Single-residue changes in a nanobody against PqqD: what the predicted interface shows

The target is coenzyme PQQ synthesis protein D (PqqD) from Zhihengliuella, and the sequence used may be only one domain of it. PqqD is a small protein that binds the precursor peptide from which the cofactor PQQ is made. The binder is a nanobody, and residues in both chains are numbered sequentially. Everything below is computed, structures and outcomes alike: each change was judged by how a structure prediction model scored the interface, not by a laboratory assay.

Target sequence: MTAAAMERRTVWSRSENVAEVPSPDEGRYAVLPLGPGQEVPLILAGTGAAVWEEVAAGGTTEALVERLAARYDVAPEAIFGQVCAFLDELAGRHLISGVSHND

Starting nanobody: EVQLQESGGGLVQAGGSLRLSCAASGRTSSILISGWFRQAPGKEREFVAEISRRGGNTYYADSVKGRFTISRDNAKNTVYLQMNSLKPEDTAVYYCAADDGFGFSYEYWGQGTQVTVSS

The modelled site on the target combines a greasy groove with a polar rim. Leu42, Leu44, Val51, Leu68, Ile79, Val83, Phe86 and Leu90 supply the greasy part. Around them sit Thr47, Tyr72 and Gln82, plus charged residues such as Glu26, Arg28, Arg71, Asp73, Glu89 and Arg93.

In the starting model, the binder's CDR3 does most of the filling. Its Phe102 reaches Thr47, Val51, Leu68, Tyr72, Ile79, Gln82, Val83 and Phe86, while its Phe104 lies against Leu42, Leu44, Phe86, Glu89, Leu90 and Arg93. Leu32 and Ile33 in CDR1 cover Thr47 and Tyr72, and Arg54 in CDR2 forms a salt bridge with Asp73. From the framework, Lys65 does the same with Glu26.

Trial 1 changed phenylalanine 104 to tryptophan, in CDR3. Predicted affinity was essentially unchanged, so the parent sequence stayed as it was. The larger ring kept all of phenylalanine's contacts, added Leu95 and made a hydrogen bond to Glu89. The pocket seems to have room for a bigger aromatic, but the extra contacts brought no predicted benefit.

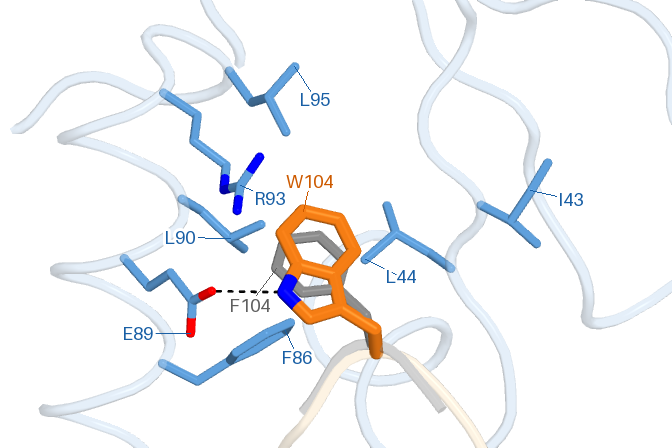
Phenylalanine 104 (gray) to tryptophan (orange), with target residues Ile43, Leu44, Phe86, Glu89, Leu90, Arg93 and Leu95 in blue. These views use one predicted model apiece and draw its polar contacts as dashes; the text follows the consensus of the predictions, so the two can differ.

Trial 2 changed tyrosine 106 to tryptophan, near the end of CDR3. The new version was predicted to bind more tightly and became the parent sequence. Tyrosine had touched only the target's Gly46, whereas tryptophan covered Ala45 as well. A wider aromatic surface over these two small residues probably helped. Elsewhere, the binder's Arg54 gained a hydrogen bond to the backbone of Asp73, and Phe47 lost its contact with Asp25.

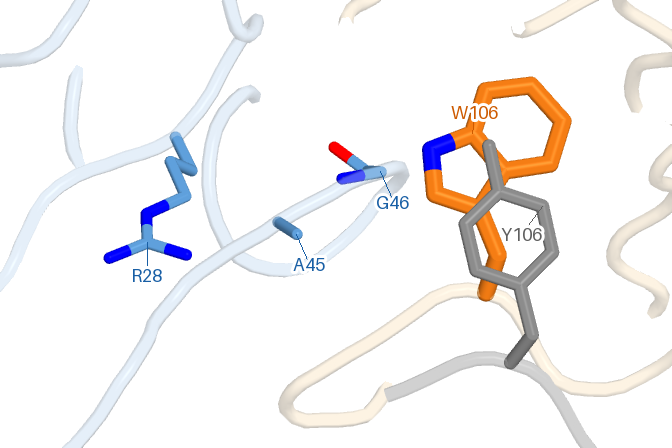
Tyrosine 106 to tryptophan, shown with target residues Arg28, Ala45 and Gly46.

Trial 3 changed isoleucine 33 to arginine, in CDR1. The result was a large predicted loss of affinity, and the change was dropped. On paper the arginine did more than isoleucine, which had rested on Tyr72: it touched Gly46, Thr47 and Tyr72 and hydrogen-bonded to Tyr72 and to the backbone of Gly46. The likely cost is placing a charged side chain where a greasy one had been. The hydrogen bond between the binder's Asp99 and Thr47 also disappeared.

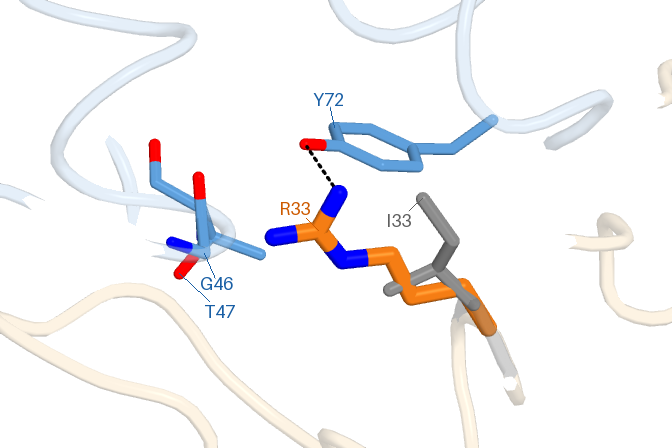
Isoleucine 33 to arginine, beside target residues Gly46, Thr47 and Tyr72.

Trial 4 changed isoleucine 33 to methionine. Predicted affinity decreased, and isoleucine was kept. Methionine is also greasy, but it is longer and more flexible, and here it made only marginal contact with Tyr72. Greasiness alone therefore does not seem to be enough at this position; a compact, branched shape may matter too.

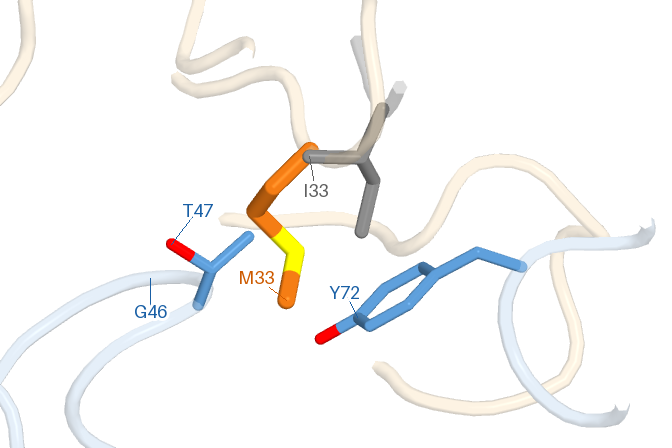
Isoleucine 33 to methionine, with Gly46, Thr47 and Tyr72 of the target.

Trial 5 changed tryptophan 106, now part of the parent sequence, to histidine. This variant was predicted to bind more weakly and was not carried forward. Histidine's smaller, more polar ring held no lasting contact with the target, so the cover over Ala45 and Gly46 was gone. Three hydrogen bonds from neighboring CDR3 residues went too: Asp99 to Thr47, Gly103 to Gly48 and Phe104 to Ala45. The loss of aromatic surface is a reasonable explanation.

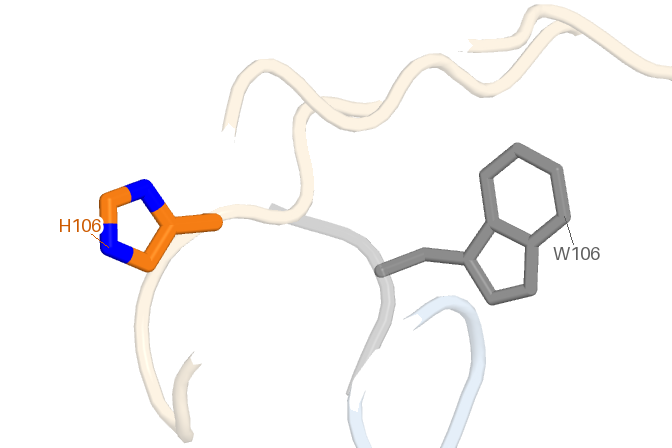
Tryptophan 106 to histidine, with the old binder laid onto the new pose; no target residue is close enough to be drawn.

Trial 6 changed serine 105 to aspartate, also in CDR3. It made no real difference to predicted affinity, and serine remained. Both side chains only grazed Ala45, so a new charge at this spot probably had little to act on. Away from the change, Arg54 lost its hydrogen bond to the backbone of Asp73, and the binder's Asp62 came near the like-charged Glu26.

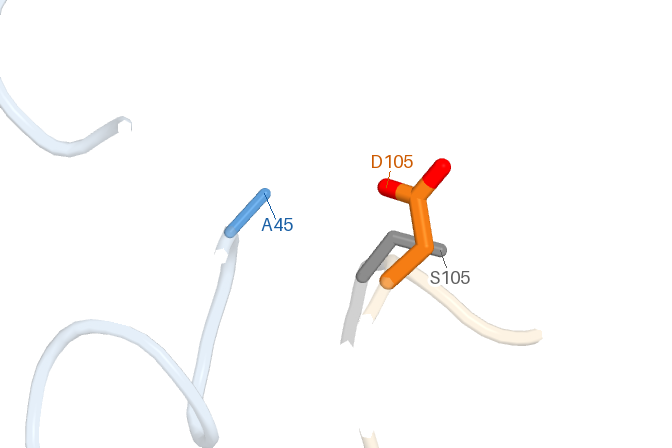
Serine 105 to aspartate, near target residue Ala45.

Trial 7 changed phenylalanine 102 to leucine, at the center of CDR3. Predicted affinity was lower, and the parent sequence was retained. Phenylalanine had reached eight target residues; leucine kept only Thr47, Gln82 and Val83, although the backbone at 102 gained a hydrogen bond to Gln82. Leucine is greasy but smaller, and probably leaves the groove underfilled.

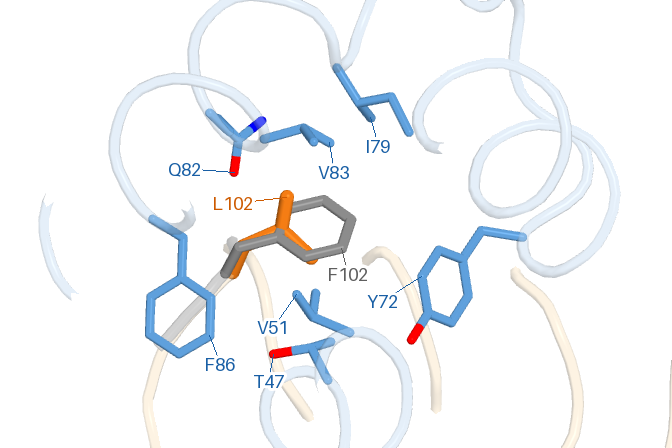
Phenylalanine 102 to leucine, among target residues Thr47, Val51, Tyr72, Ile79, Gln82, Val83 and Phe86.

Trial 8 changed serine 52 to aspartate, in CDR2. Predicted affinity increased, and aspartate 52 joined tryptophan 106 in the parent sequence. The contacts do not readily explain this. Serine had touched Tyr72 and Asp73 and hydrogen-bonded to Asp73, while aspartate touched only Tyr72. Hydrogen bonds from the binder's Arg54, Asn57 and Asp99 were lost as well, against new contacts from Arg53 to Val74 and Asp62 to Pro24.

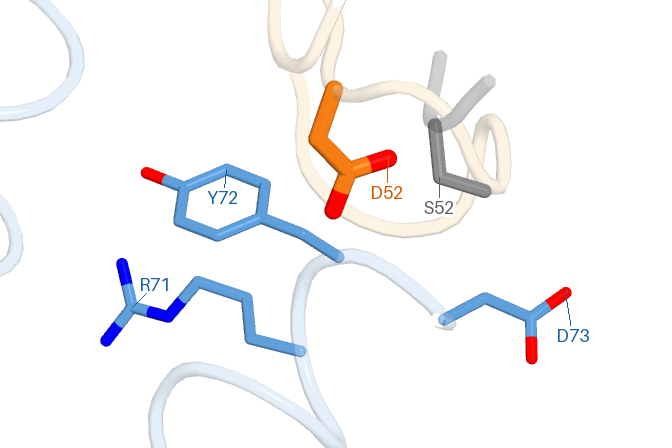
Serine 52 to aspartate, close to target residues Arg71, Tyr72 and Asp73.

Trial 9 changed phenylalanine 102 to tyrosine. It was predicted to bind far more weakly, so phenylalanine stayed. The two side chains differ by a single hydroxyl group, yet tyrosine lost nearly the whole set of groove contacts and only brushed Gln82. A polar group probably sits badly among so many greasy neighbors. New hydrogen bonds from Asp99 to Thr47 did not make up for it.

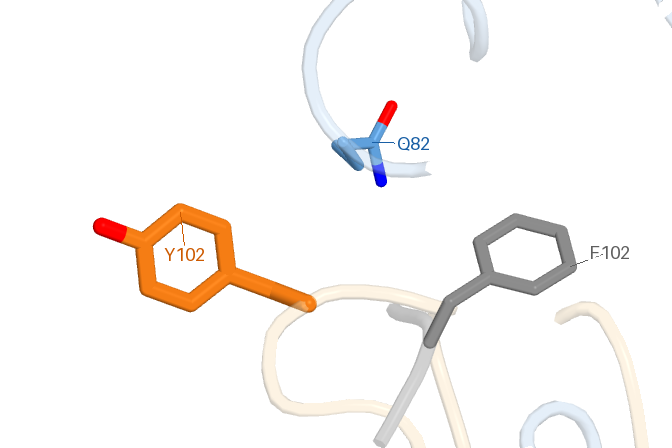
Phenylalanine 102 to tyrosine, with the old binder laid onto the new pose and target residue Gln82 drawn.

Trial 10 changed isoleucine 33 to aspartate. Predicted affinity fell sharply, and the change was rejected. In this parent sequence isoleucine touched Gly46, Thr47 and Tyr72; aspartate kept only Gly46. As with arginine, a charge seems poorly suited here, whichever its sign. Tryptophan 106 also lost its contact with Gly46, while Arg54 gained a hydrogen bond to the backbone of Arg71.

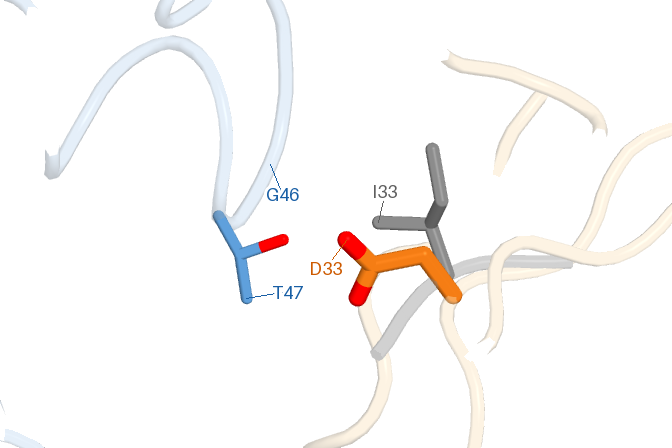
Isoleucine 33 to aspartate, with the old binder laid onto the new pose and target residues Gly46 and Thr47 drawn.

Trial 11 changed glycine 56 to asparagine, in CDR2. This brought a predicted gain in affinity, and asparagine 56 was carried forward with aspartate 52 and tryptophan 106. Neither glycine nor asparagine held a steady contact with the target, so any benefit must be indirect. The one recorded difference was a contact between the binder's Phe47 and Arg28, which is too little to settle the cause.

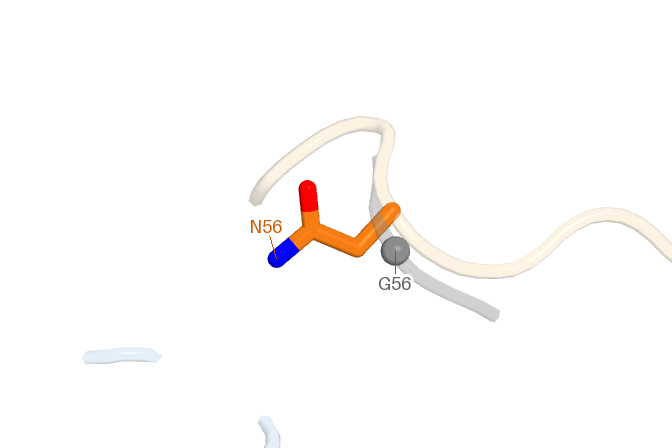
Glycine 56 to asparagine; no target residue is close enough to be drawn.

Trial 12 changed tyrosine 59 to aspartate, at the edge of CDR2. The variant showed a large predicted loss, and tyrosine was kept. Aspartate formed a salt bridge with Arg28 but gave up tyrosine's contact with Glu26. Contacts from Ile33 to Thr47, Phe47 to Arg28 and Asp52 to Tyr72 vanished too. One new charge pair probably could not replace the broad aromatic ring and the contacts lost around it.

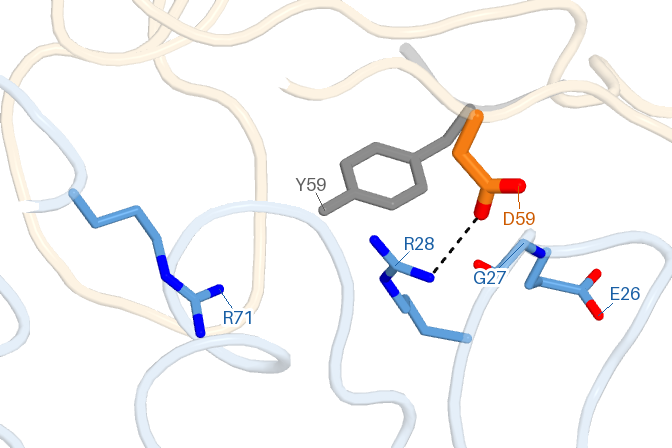
Tyrosine 59 to aspartate, with target residues Glu26, Gly27, Arg28 and Arg71.

Trial 13 changed threonine 58 to arginine, next door in CDR2. Predicted affinity was about level with that of the parent sequence, which stood. An arginine near Glu26 might be expected to form a salt bridge, but none appeared, and both side chains made only slight contact with that residue. Without a settled partner, the added charge probably counted for little.

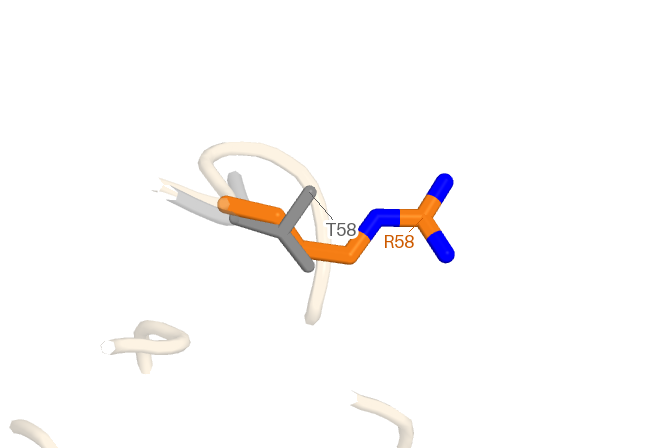
Threonine 58 to arginine; no target residue is close enough to be drawn.

Trial 14 changed phenylalanine 104 to tyrosine. Predicted affinity decreased, and phenylalanine remained. Tyrosine kept every contact its predecessor had and added a hydrogen bond to Arg93, so the contact list alone would not suggest a loss. One possible reason is the cost of placing a hydroxyl group beside several leucines. Phe47 also lost its contact with Arg28.

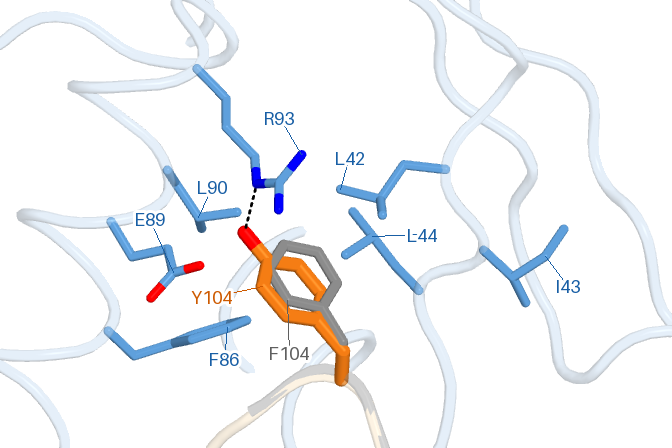
Phenylalanine 104 to tyrosine, among target residues Leu42, Ile43, Leu44, Phe86, Glu89, Leu90 and Arg93.

Trial 15 changed leucine 32 to isoleucine, in CDR1. Although the two are isomers, this one was predicted to bind much more weakly and was discarded. Both touched Thr47 and Tyr72, so the difference may lie in shape, since isoleucine branches closer to the backbone. Contacts from Phe47 to Arg28 and Asp52 to Tyr72 were lost, as was Arg53's hydrogen bond to the backbone of Tyr72.

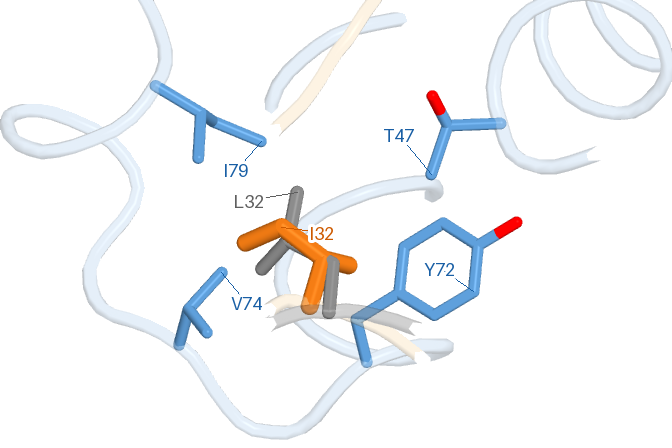
Leucine 32 to isoleucine, near target residues Thr47, Tyr72, Val74 and Ile79.

Trial 16 changed isoleucine 33 to glutamine. It brought a predicted loss, and isoleucine held its place. Glutamine stayed against Gly46 and hydrogen-bonded to Tyr72, but it no longer packed against Thr47 or Tyr72. Swapping greasy surface for a polar group again looks unfavorable, even with a hydrogen bond in return.

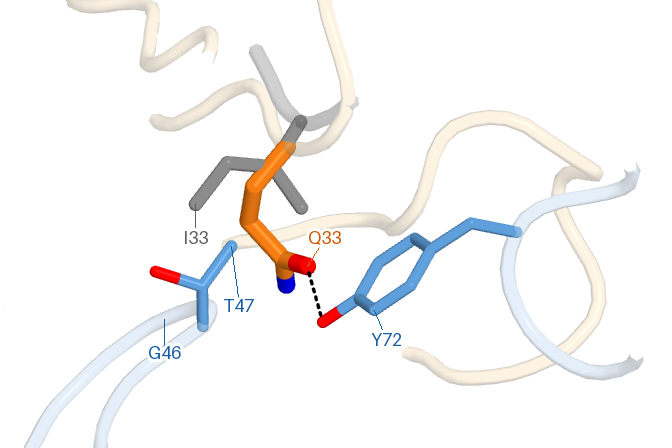
Isoleucine 33 to glutamine, beside target residues Gly46, Thr47 and Tyr72.

Trial 17 changed phenylalanine 102 to arginine. Predicted affinity was far lower, and the parent sequence was unchanged. The whole binder shifted in the model, and arginine barely reached Gln82 in place of phenylalanine's eight contacts. A positive charge is a poor match for a greasy groove. Asp99 picked up hydrogen bonds to Thr47, but Phe47, Asp52 and Arg54 each lost a contact.

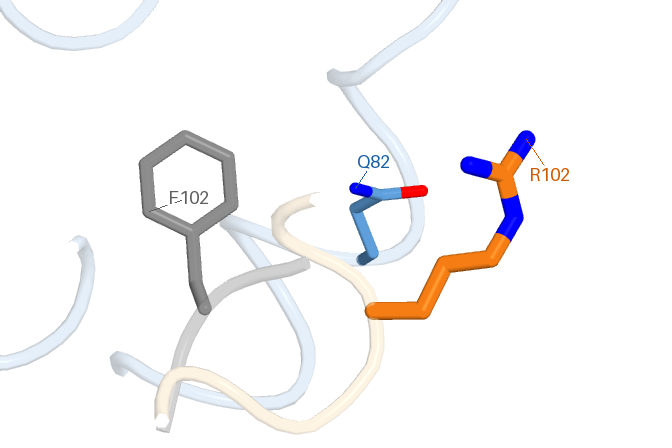
Phenylalanine 102 to arginine, with the old binder laid onto the new pose and target residue Gln82 drawn.

Trial 18 changed aspartate 100 to alanine, in CDR3. The result was predicted to bind more weakly, and aspartate was kept. Its side chain had made only slight contact with Gln82, and with alanine the backbone at 100 gained a hydrogen bond to that residue. Against this, Gly101 lost its backbone hydrogen bond to Thr47, and Phe102 lost its contact with Leu68. A small disturbance of the loop is possible, but the contacts are mixed and do not prove it.

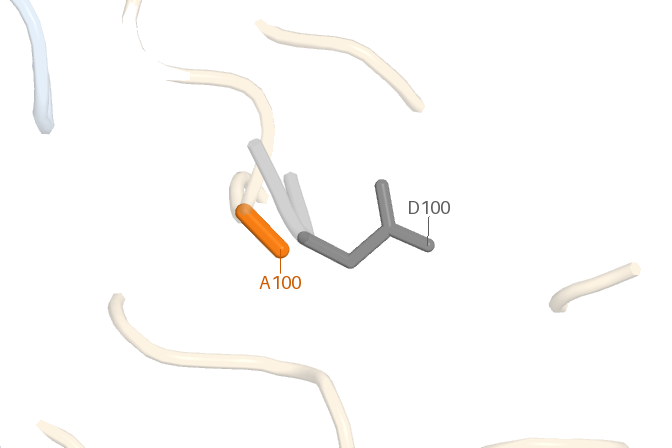
Aspartate 100 to alanine; no target residue is close enough to be drawn.

Trial 19 changed phenylalanine 102 to glutamine. This was another large predicted loss, and phenylalanine stayed. Glutamine made a hydrogen bond to Gln82 but gave up the packing in the groove, and the modelled pose moved. A single polar contact probably cannot pay for that much lost greasy surface.

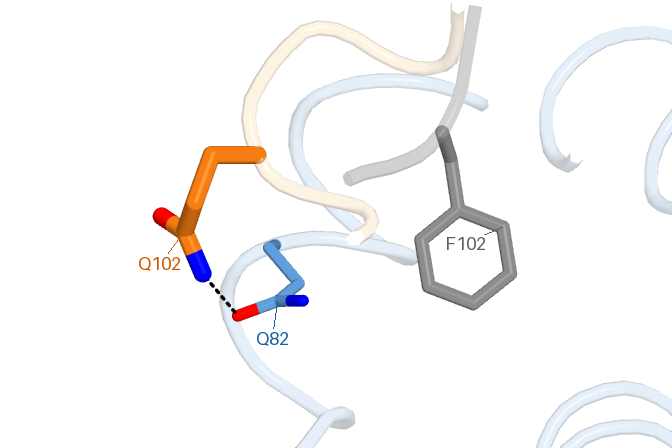
Phenylalanine 102 to glutamine, with the old binder laid onto the new pose and target residue Gln82 drawn.

The best design overall is therefore the parent sequence left after Trial 11, which carries three changes from the start: tyrosine 106 to tryptophan, serine 52 to aspartate and glycine 56 to asparagine. Its predicted affinity is far higher than that of the starting nanobody, and its interface is modelled with confidence.

Final nanobody: EVQLQESGGGLVQAGGSLRLSCAASGRTSSILISGWFRQAPGKEREFVAEIDRRGNNTYYADSVKGRFTISRDNAKNTVYLQMNSLKPEDTAVYYCAADDGFGFSWEYWGQGTQVTVSS

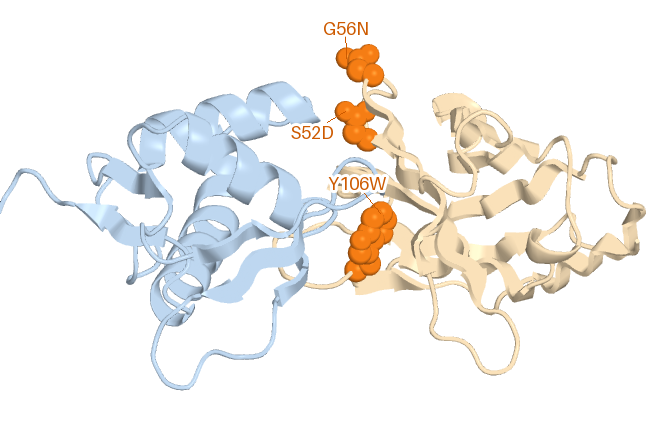
The whole final complex, with the target in pale blue, the binder in pale orange and the side chains that differ from the start as orange spheres.

What does this target want from a binder? The predictions favor a greasy, aromatic CDR3 above all. Position 102 carries the center of the interface and calls for phenylalanine: leucine was too small, and tyrosine, glutamine and arginine fared much worse. Position 104 also wants a large aromatic. Phenylalanine and tryptophan were about equal there, while tyrosine was weaker despite its extra hydrogen bond.

In CDR1, the predictions favor leucine at 32 and isoleucine at 33. Shape seems to matter at both, and polar or charged replacements at 33 all lost ground, even when they formed new hydrogen bonds. At the CDR2 edge, tyrosine 59 is worth keeping over aspartate, the only alternative tried.

Tryptophan at 106 was favored over both tyrosine and histidine, though it has no steady contact listed in the final model, so its role there is uncertain. Aspartate 52 and asparagine 56 were each predicted to help, for reasons the contacts leave open. Aspartate 100 is better kept than cut back to alanine. Positions 58 and 105 tolerated the one change tried at each.

The main thing to avoid is putting polar or charged groups into the greasy groove in the hope that one new hydrogen bond will pay for lost packing. In these predictions, it never did at positions 33 or 102.